# Side-chain chemistry of a minibinder against a Serratia LprI-like domain

A helical surface that mixes nonpolar and charged side chains poses a chemical problem: a binder must shield hydrocarbon from water without stranding charges away from solvent or a partner. Here that surface belongs to the lysozyme inhibitor LprI-like N-terminal domain-containing protein of Serratia, and the design is a 77-residue minibinder. All structures and effects are computed predictions, and none rests on a binding measurement.

Target sequence: MKIKMLAAALVFAATPAFVSAAPAATQDTEQNVLMKYQYSKTYMQCMDKDGGNTPGAAACIEAEFKLWDARLNKAYKESLKFKAAPKAWREAQRNWLKFKDSQCLALVAAPHGSGDALDSASCQLNMTIDRTLQLESNDWPVS

Starting binder sequence: DADLDDDGGFESGEARFARNMLIVRVKKVYEKKVKKARKKGDKKKVKELVEAFESLKERLKKMSGAEAVEEVKDLLQ

A model of the two together, with the target as the first chain:
């Protein structure tokens, strides 16, 4: 008479461990600090002074967008120095601009959409910041 | 030299931003109109207003920033 071991019954089918919340929380903290340092001091002062109402906040966002749009254009020009890819980078930037506009306008889809003016403006600003940093951080071989 | 690194596609990033903001302001005007029509129970008017907004939005997306301002200036008074 052989006794079957039931100890393997504790080896449950691994729940797919998509429960990885801890690393996300750490990354969110670092991203929040990075986002804080990425906004200009002028923007932070503008929001403190004039950000208490929609027109004031919108003006602050627009002013910050102008600064980051200029920085984006510089980063894009630097990214074209990789001669093997200048046409591909130009096409990618054009598609990214269209994507940004479409995504930020989707926040105001139909009169019963969930987004508002400040959400759309913040979307434009934040996507421009993210793209600028992406282009500045890209480390392509120089030929 | 027309294809130099001008990746904005139209006048500038500032003009694109301004057009997006105009579309959002237009949406707010239509939301007010739709709310009023819904209070009256006028389902036909609600449908007409939603369709008018969607049509105007699509036209504004194709305009330059300056053209978009002129297109909606009377609406936004």
């Amino acid at each position: 008479m052989k006794i079957k071991m039931l100890a393997a019954a504790l080896v449950f089918a691994a729940t797919p461990a998509f429960v990885s919340a801890a690393p996300a929380a750490t990354q969110d903290t670092e991203q929040n600090v990075l986002m804080k340092y990425q906004y200009s001091k002028t923007y932070m002062q503008c929001m403190d002074k004039d950000g208490g109402n929609t027109p004031g906040a919108a003006a602050c966002i627009e002013a910050e967008f102008k600064l980051w749009d200029a920085r984006l254009n510089k980063a894009y020009k630097e990214s074209l120095k990789f001669k093997a890819a200048p046409k591909a980078w130009r096409e990618a930037q054009r598609n990214w601009l269209k994507f940004k506009d479409s995504q930020c306008l989707a926040l105001v889809a139909a009169p019963h959409g969930s987004g508002d003016a400040l959400d759309s403006a913040s979307c434009q600003l934040n996507m421009t910041i993210d793209r600028t940093l992406q282009l500045e951080s890209n480390d392509w071989p120089v030929s | 030299d027309a294809d130099l690194d001008d990746d904005g596609g139209f006048e500038s990033g500032e003009a694109r931003f301004a057009r997006n903001m105009l579309i959002v302001r237009v949406k707010k005007v239509y939301e007010k109109k739709v709310k009023k029509a819904r209070k009256k129970g006028d389902k036909k008017k609600v449908k007409e207003l939603v369709e008018a907004f969607e049509s105007l939005k699509e036209r504004l997306k194709k305009m330059s920033g300056a053209e978009a301002v002129e297109e909606v200036k009377d609406l936004l008074q």

Each variant is built from, and compared with, the best design so far. Residues belong to the binder unless assigned to the target.

## The first helix and its flanking segments

Given I23Y, binding is expected to be essentially unaltered. Ile23, in the first helix, rests against target Leu105, and tyrosine does the same. The pose shifts, adding hydrogen bonds from Lys27 and Lys28 to the target backbone, but with no net benefit, so Ile23 stays.

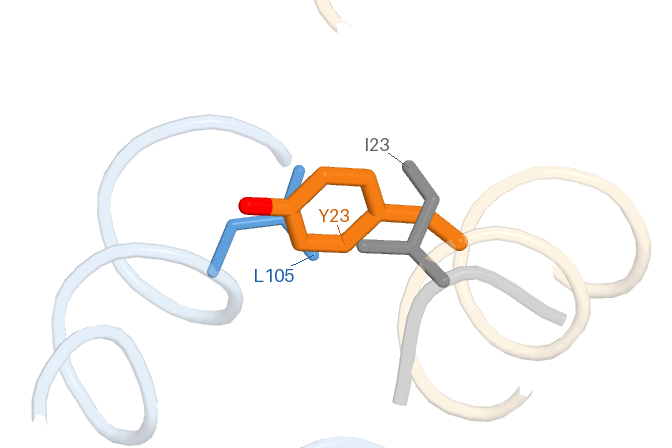
I23Y beside target Leu105, with the old side chain in gray, the new one in orange and target residues in blue. Here and below, any dashes link polar atoms that lie close in one sampled model; a bond that most other predictions lack is treated as absent in the text.

For binding to the target, D7F+F17I+N20W is predicted to be very harmful. Originally, Asp7 in the loop grazes target Tyr76, Phe17 nestles among target Ile61, Glu62, Phe65, Ala121 and Gln124, and Asn20 hydrogen-bonds to target Asp101. The variant cannot be placed reliably and is discarded, with no single mutation identifiable as the cause.

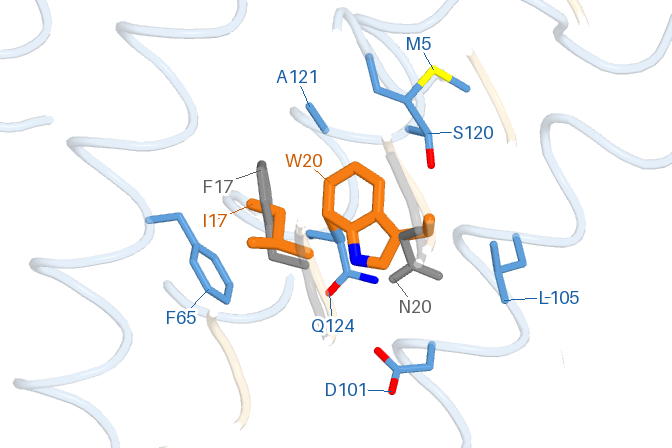
F17I and N20W with target residues including Phe65, Asp101, Leu105 and Gln124.

Carrying D7I+F17V+V24N, the binder is severely impaired in modelled binding, and no dependable pose emerges. The Phe17 ring is removed, while a polar amide replaces Val24, which lies against target Val108 and Ala117. Either change could cost nonpolar packing, and the starting design stands.

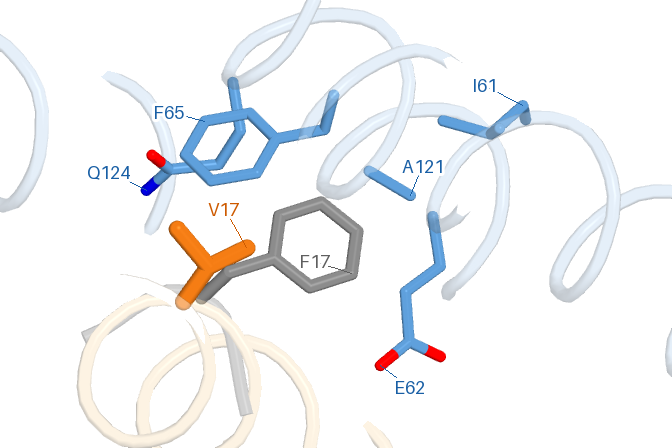
F17V laid onto the earlier pose, with target Ile61, Glu62, Phe65, Ala121 and Gln124.

Under D3L+G8D+K61M, interaction with the target is predicted to be favoured. Loop positions 3 and 8 make no steady contact before or after. In the second helix, Met61 keeps the contact of Lys61 with target Leu105 and adds target Asp101. Elsewhere, Asn20 meets target Gln124, Tyr30 meets target Pro111, and Lys57 hydrogen-bonds to the backbone of target Val108. An uncharged chain plausibly suits the leucine better, although its contribution is not isolated. All three mutations are carried forward.

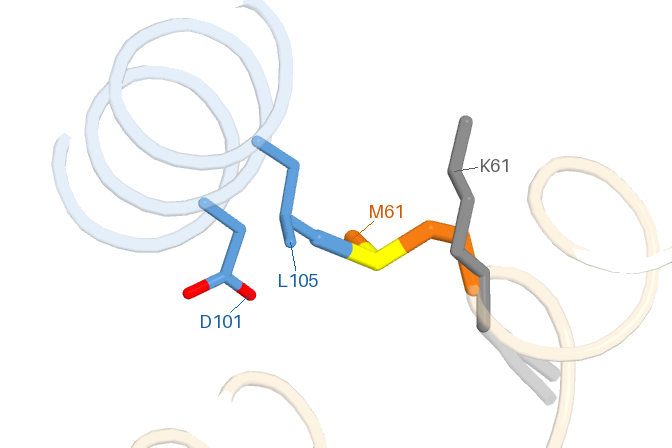
K61M beside target Asp101 and Leu105.

Given R16L, expected binding is about the same. Arg16, in the first helix, lies against target Leu97 and Asp101 and forms a salt bridge with the latter. Leucine keeps both neighbours without the charge pair. New contacts of Lys27 with target Ala109 and Glu31 with target Gly113 may compensate. Arg16 is retained.

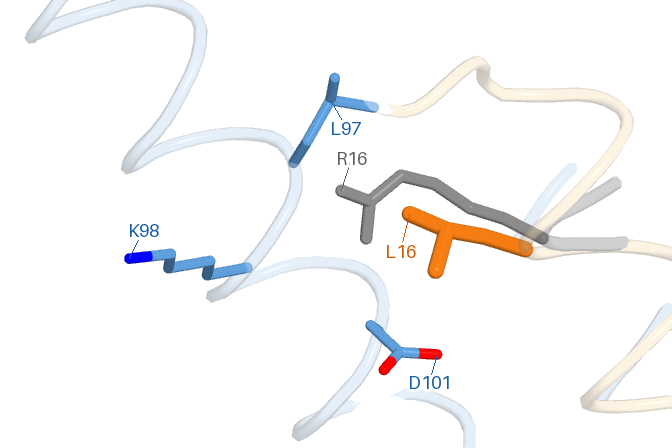
R16L with target Leu97, Lys98 and Asp101.

For predicted binding, F17D is highly detrimental, and it is rejected. A short carboxylate replaces the ring seated against target Phe65 and Ala121, leaving no credible pose. Lost packing and a negative charge close to target Glu62 are both likely penalties.

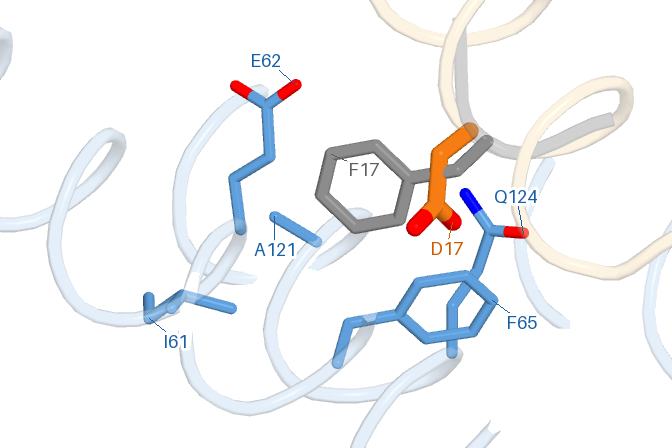
F17D laid onto the earlier pose, with target Ile61, Glu62, Phe65, Ala121 and Gln124.

Carrying K57A, the binder is effectively unchanged in computed binding. Alanine at this second-helix position loses the hydrogen bond to the backbone of target Val108. The pose shifts, separating Val24 from target Val108 and Phe53 from target Ala110. The hydrogen bond therefore seems to contribute little, but the mutation is not adopted.

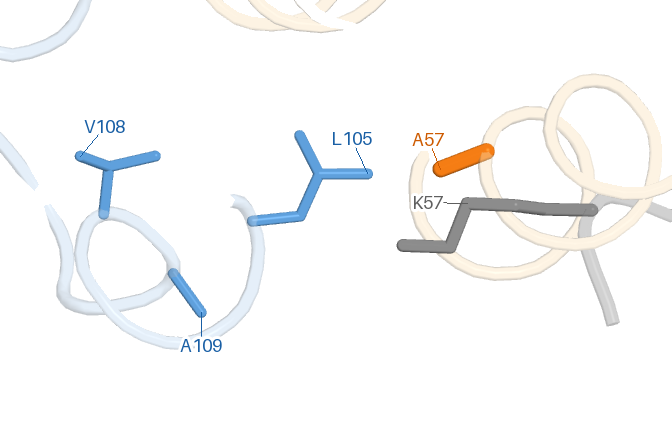
K57A with target Leu105, Val108 and Ala109.

## The N-terminal loop and the start of the first helix

Under G13L, the modelled interaction is strongly disfavoured. Gly13 only brushes target Phe65 and Asp69, yet leucine leaves the complex without a trustworthy arrangement. The helix probably approaches the target too closely here to accommodate a bulky side chain, and glycine is kept.

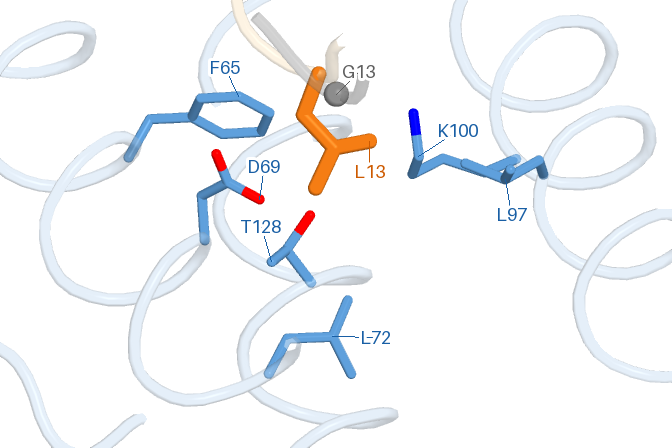
G13L with target residues including Phe65, Asp69, Leu72 and Leu97.

Given F10L+E14M+F17V, binding is expected to be greatly diminished. Beforehand, Phe10 in the loop leans on target Arg94, and Glu14 touches target Lys66 while lying near the like charge of target Asp69. Any relief of that repulsion is evidently outweighed, perhaps by the loss of the Phe17 ring. The variant has no reliable pose and is dropped.

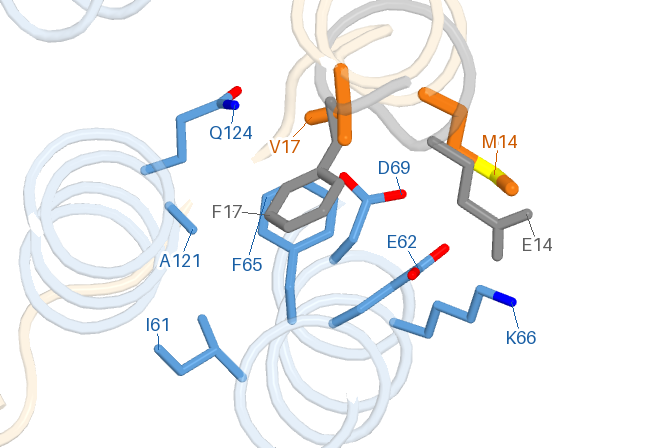
F17V and E14M laid onto the earlier pose, with target residues including Phe65, Lys66 and Asp69.

For binding, L4N is predicted to be inconsequential. Leu4 makes only glancing contact with target Arg90, and asparagine makes none that persists. This part of the loop appears peripheral, and Leu4 remains.

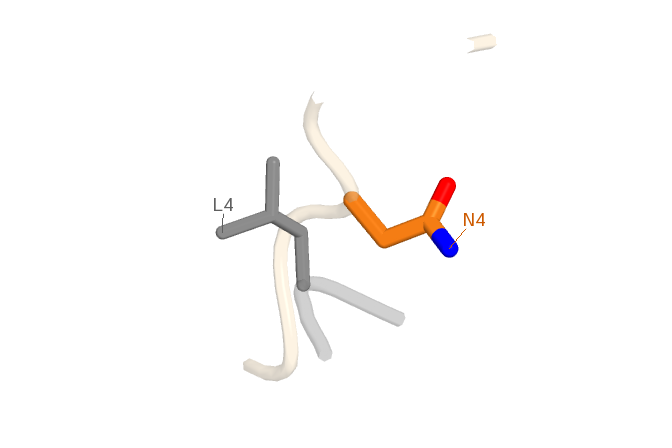
L4N with the old binder laid onto the new pose and no target residue near enough to draw.

## Helix positions facing target residues 108 to 117

Carrying F53Y, the binder is improved in predicted binding and becomes the best design so far. Phe53, in the second helix, touches target Ala110 and Pro111, whereas the more polar Tyr53 has no steady contact in this pose. Met21 gains target Ser120 and Met61 gains target Ser102, but Val24 and Lys57 lose target Val108, and Tyr30 loses target Pro111. These contacts do not readily explain the improvement.

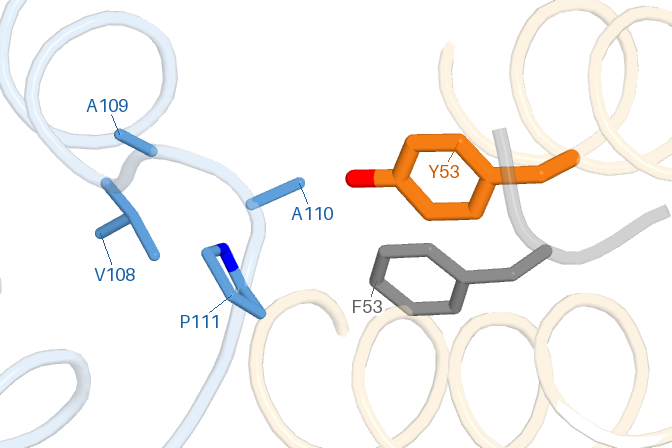
F53Y with target Val108, Ala109, Ala110 and Pro111.

Under V24F, the computed interaction is disfavoured. Val24 sits against target Ala117, and phenylalanine extends the contact to target Asp116. Tyr30 and Arg38 reach target Pro111 and His112, respectively, while Met21 loses target Ser120. The ring may be too large for the first helix to seat well, so valine is preserved.

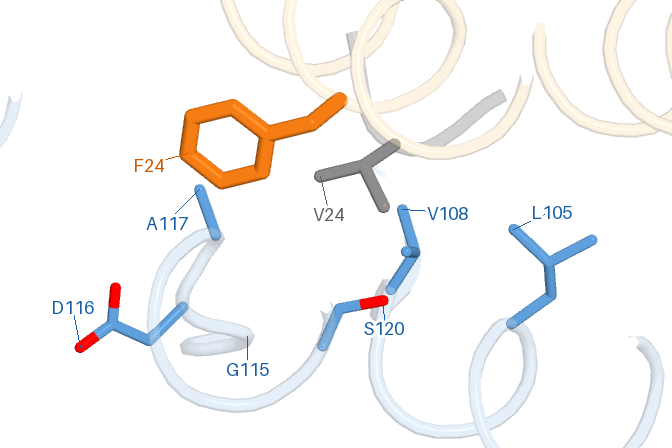
V24F with target residues including Val108, Asp116, Ala117 and Ser120.

## The first helix and loop against the target helices

Given E14W, weaker binding is expected. Tryptophan keeps the contact of Glu14 with target Lys66 and adds target Glu62. A large aromatic group may be a poor match for these charged neighbours, whereas glutamate can complement the lysine. Glu14 stays.

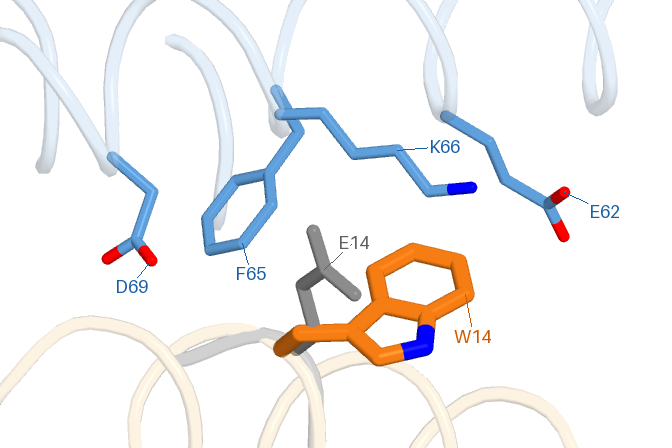
E14W with target Glu62, Phe65, Lys66 and Asp69.

For modelled binding, R16M is harmful, and it is set aside. Methionine touches target Leu97 and Asp101 but forfeits the salt bridge to the aspartate. Val50 gains target Pro111, and Met21 loses target Ser120. Because leucine gives up the same bridge without penalty in an earlier design, charge alone is an insufficient explanation. Side-chain shape or the surrounding sequence may also matter.

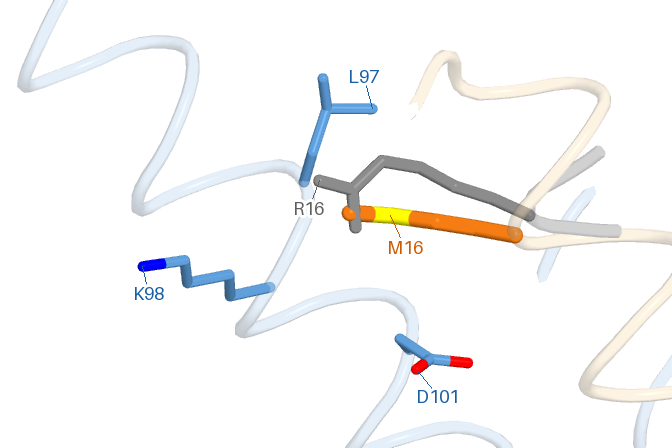
R16M with target Leu97, Lys98 and Asp101.

Carrying F10E, the binder is impaired in predicted binding. Phe10 at this stage spans target Tyr76, Gln93, Arg94 and Leu97, of which glutamate retains only the arginine. Elsewhere, Val24 regains target Val108 and Met61 loses target Ser102. A complementary charge apparently cannot replace the broad surface of the ring, and Phe10 is kept.

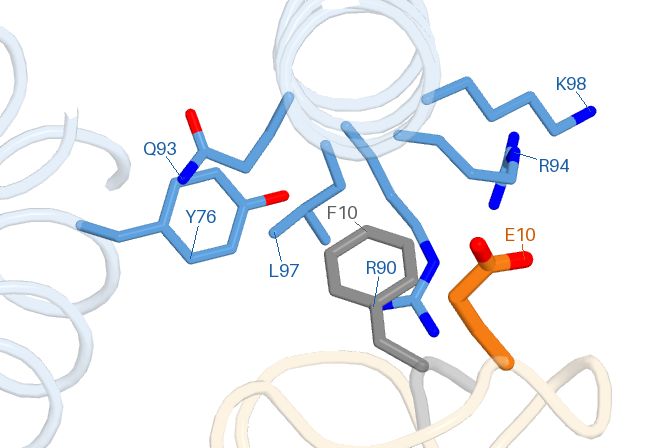
F10E with target residues including Tyr76, Gln93, Arg94 and Leu97.

Under F17V alone, interaction is predicted to be heavily disfavoured. Phe17 fits against target Glu62, Phe65, Ala121 and Gln124, and valine yields no convincing pose. Hydrophobicity alone thus seems inadequate, with the size or flatness of the ring probably needed. This rejected mutation could also account for the outcomes of both earlier combinations containing it.

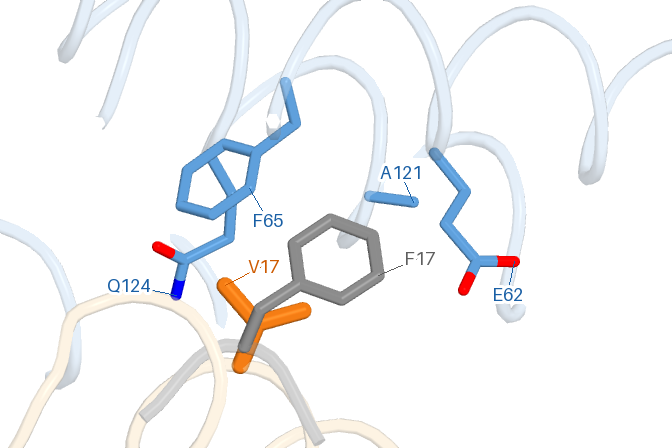
F17V with target Glu62, Phe65, Ala121 and Gln124.

## Charged positions in the loop and both helices

Given D6K+R16W+K27I, expected binding is sharply reduced. The mutations reverse the charge of Asp6, which skims target Lys77, remove the salt bridge from Arg16 to target Asp101, and shorten Lys27, which lies along target Val108. No reliable pose results, the three effects cannot be separated, and none of the mutations is retained.

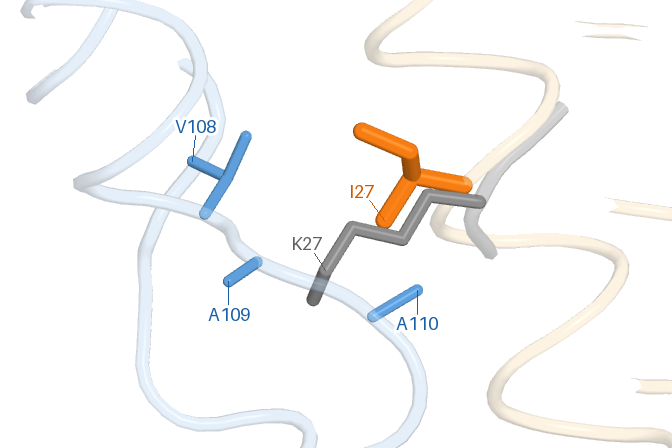
K27I with target Val108, Ala109 and Ala110.

For binding to the target, K57M is predicted to be beneficial, and it is adopted. Lys57 by now has no steady contact, whereas methionine settles against target Leu105 and Ala109. Asn20 also gains hydrogen bonds to target Asp101 and Gln124, and Val24 recovers target Val108. Since alanine is neutral here in an earlier design, the benefit probably reflects nonpolar reach more than removal of the charge.

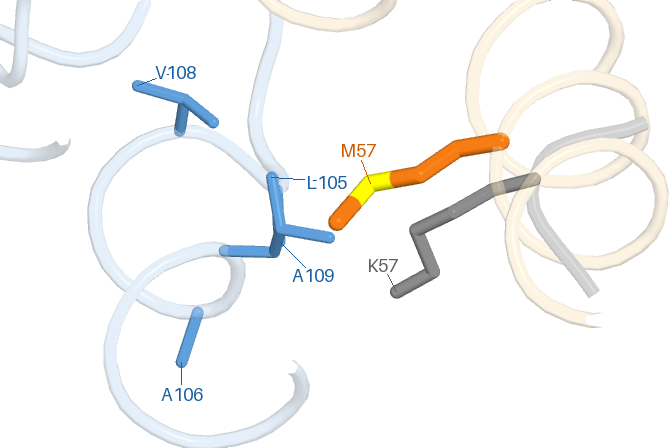
K57M with target Leu105, Ala106, Val108 and Ala109.

## The assembled interface

The best design overall carries D3L+G8D+F53Y+K57M+K61M. Its predicted binding is far better than that of the starting design, and its interface is modelled with confidence.

Final binder sequence: DALLDDDDGFESGEARFARNMLIVRVKKVYEKKVKKARKKGDKKKVKELVEAYESLMERLMKMSGAEAVEEVKDLLQ

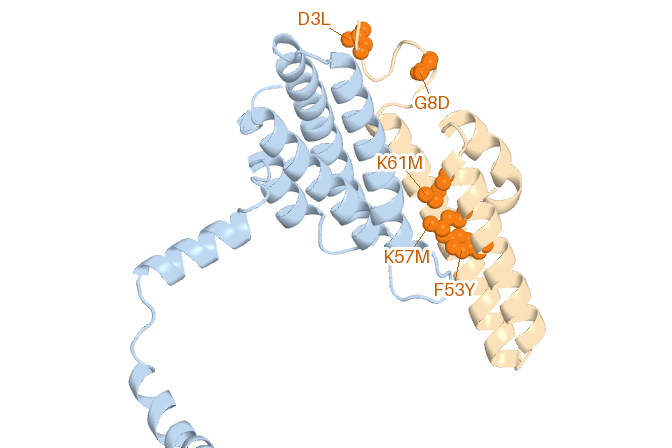
The whole final complex, with the target in pale blue, the binder in pale orange and side chains that differ from the start as orange spheres.

Two retained residues make contacts here that are absent when they are introduced. Asp8 forms salt bridges with target Arg90 and Arg94, although its benefit is never tested alone. Tyr53 hydrogen-bonds to the backbone of target Val108 and rests against target Ala109 and Pro111.

The predictions favour a binder anchored by phenylalanine at position 17, against target Phe65 and Ala121, with glycine at 13 and another phenylalanine at 10, beside target Arg94 and Leu97. They also favour compact valine at 24, tyrosine at 53, and methionine near target Leu105 at 57 and, less certainly, 61. Polar partners complete the modelled interface: Glu14 lies beside target Lys66, while Arg16, Arg19 and Asn20 engage target Asp101. The changes to avoid are a small or charged residue at 17, added bulk at 13, 14 or 24, glutamate at 10 and methionine at 16.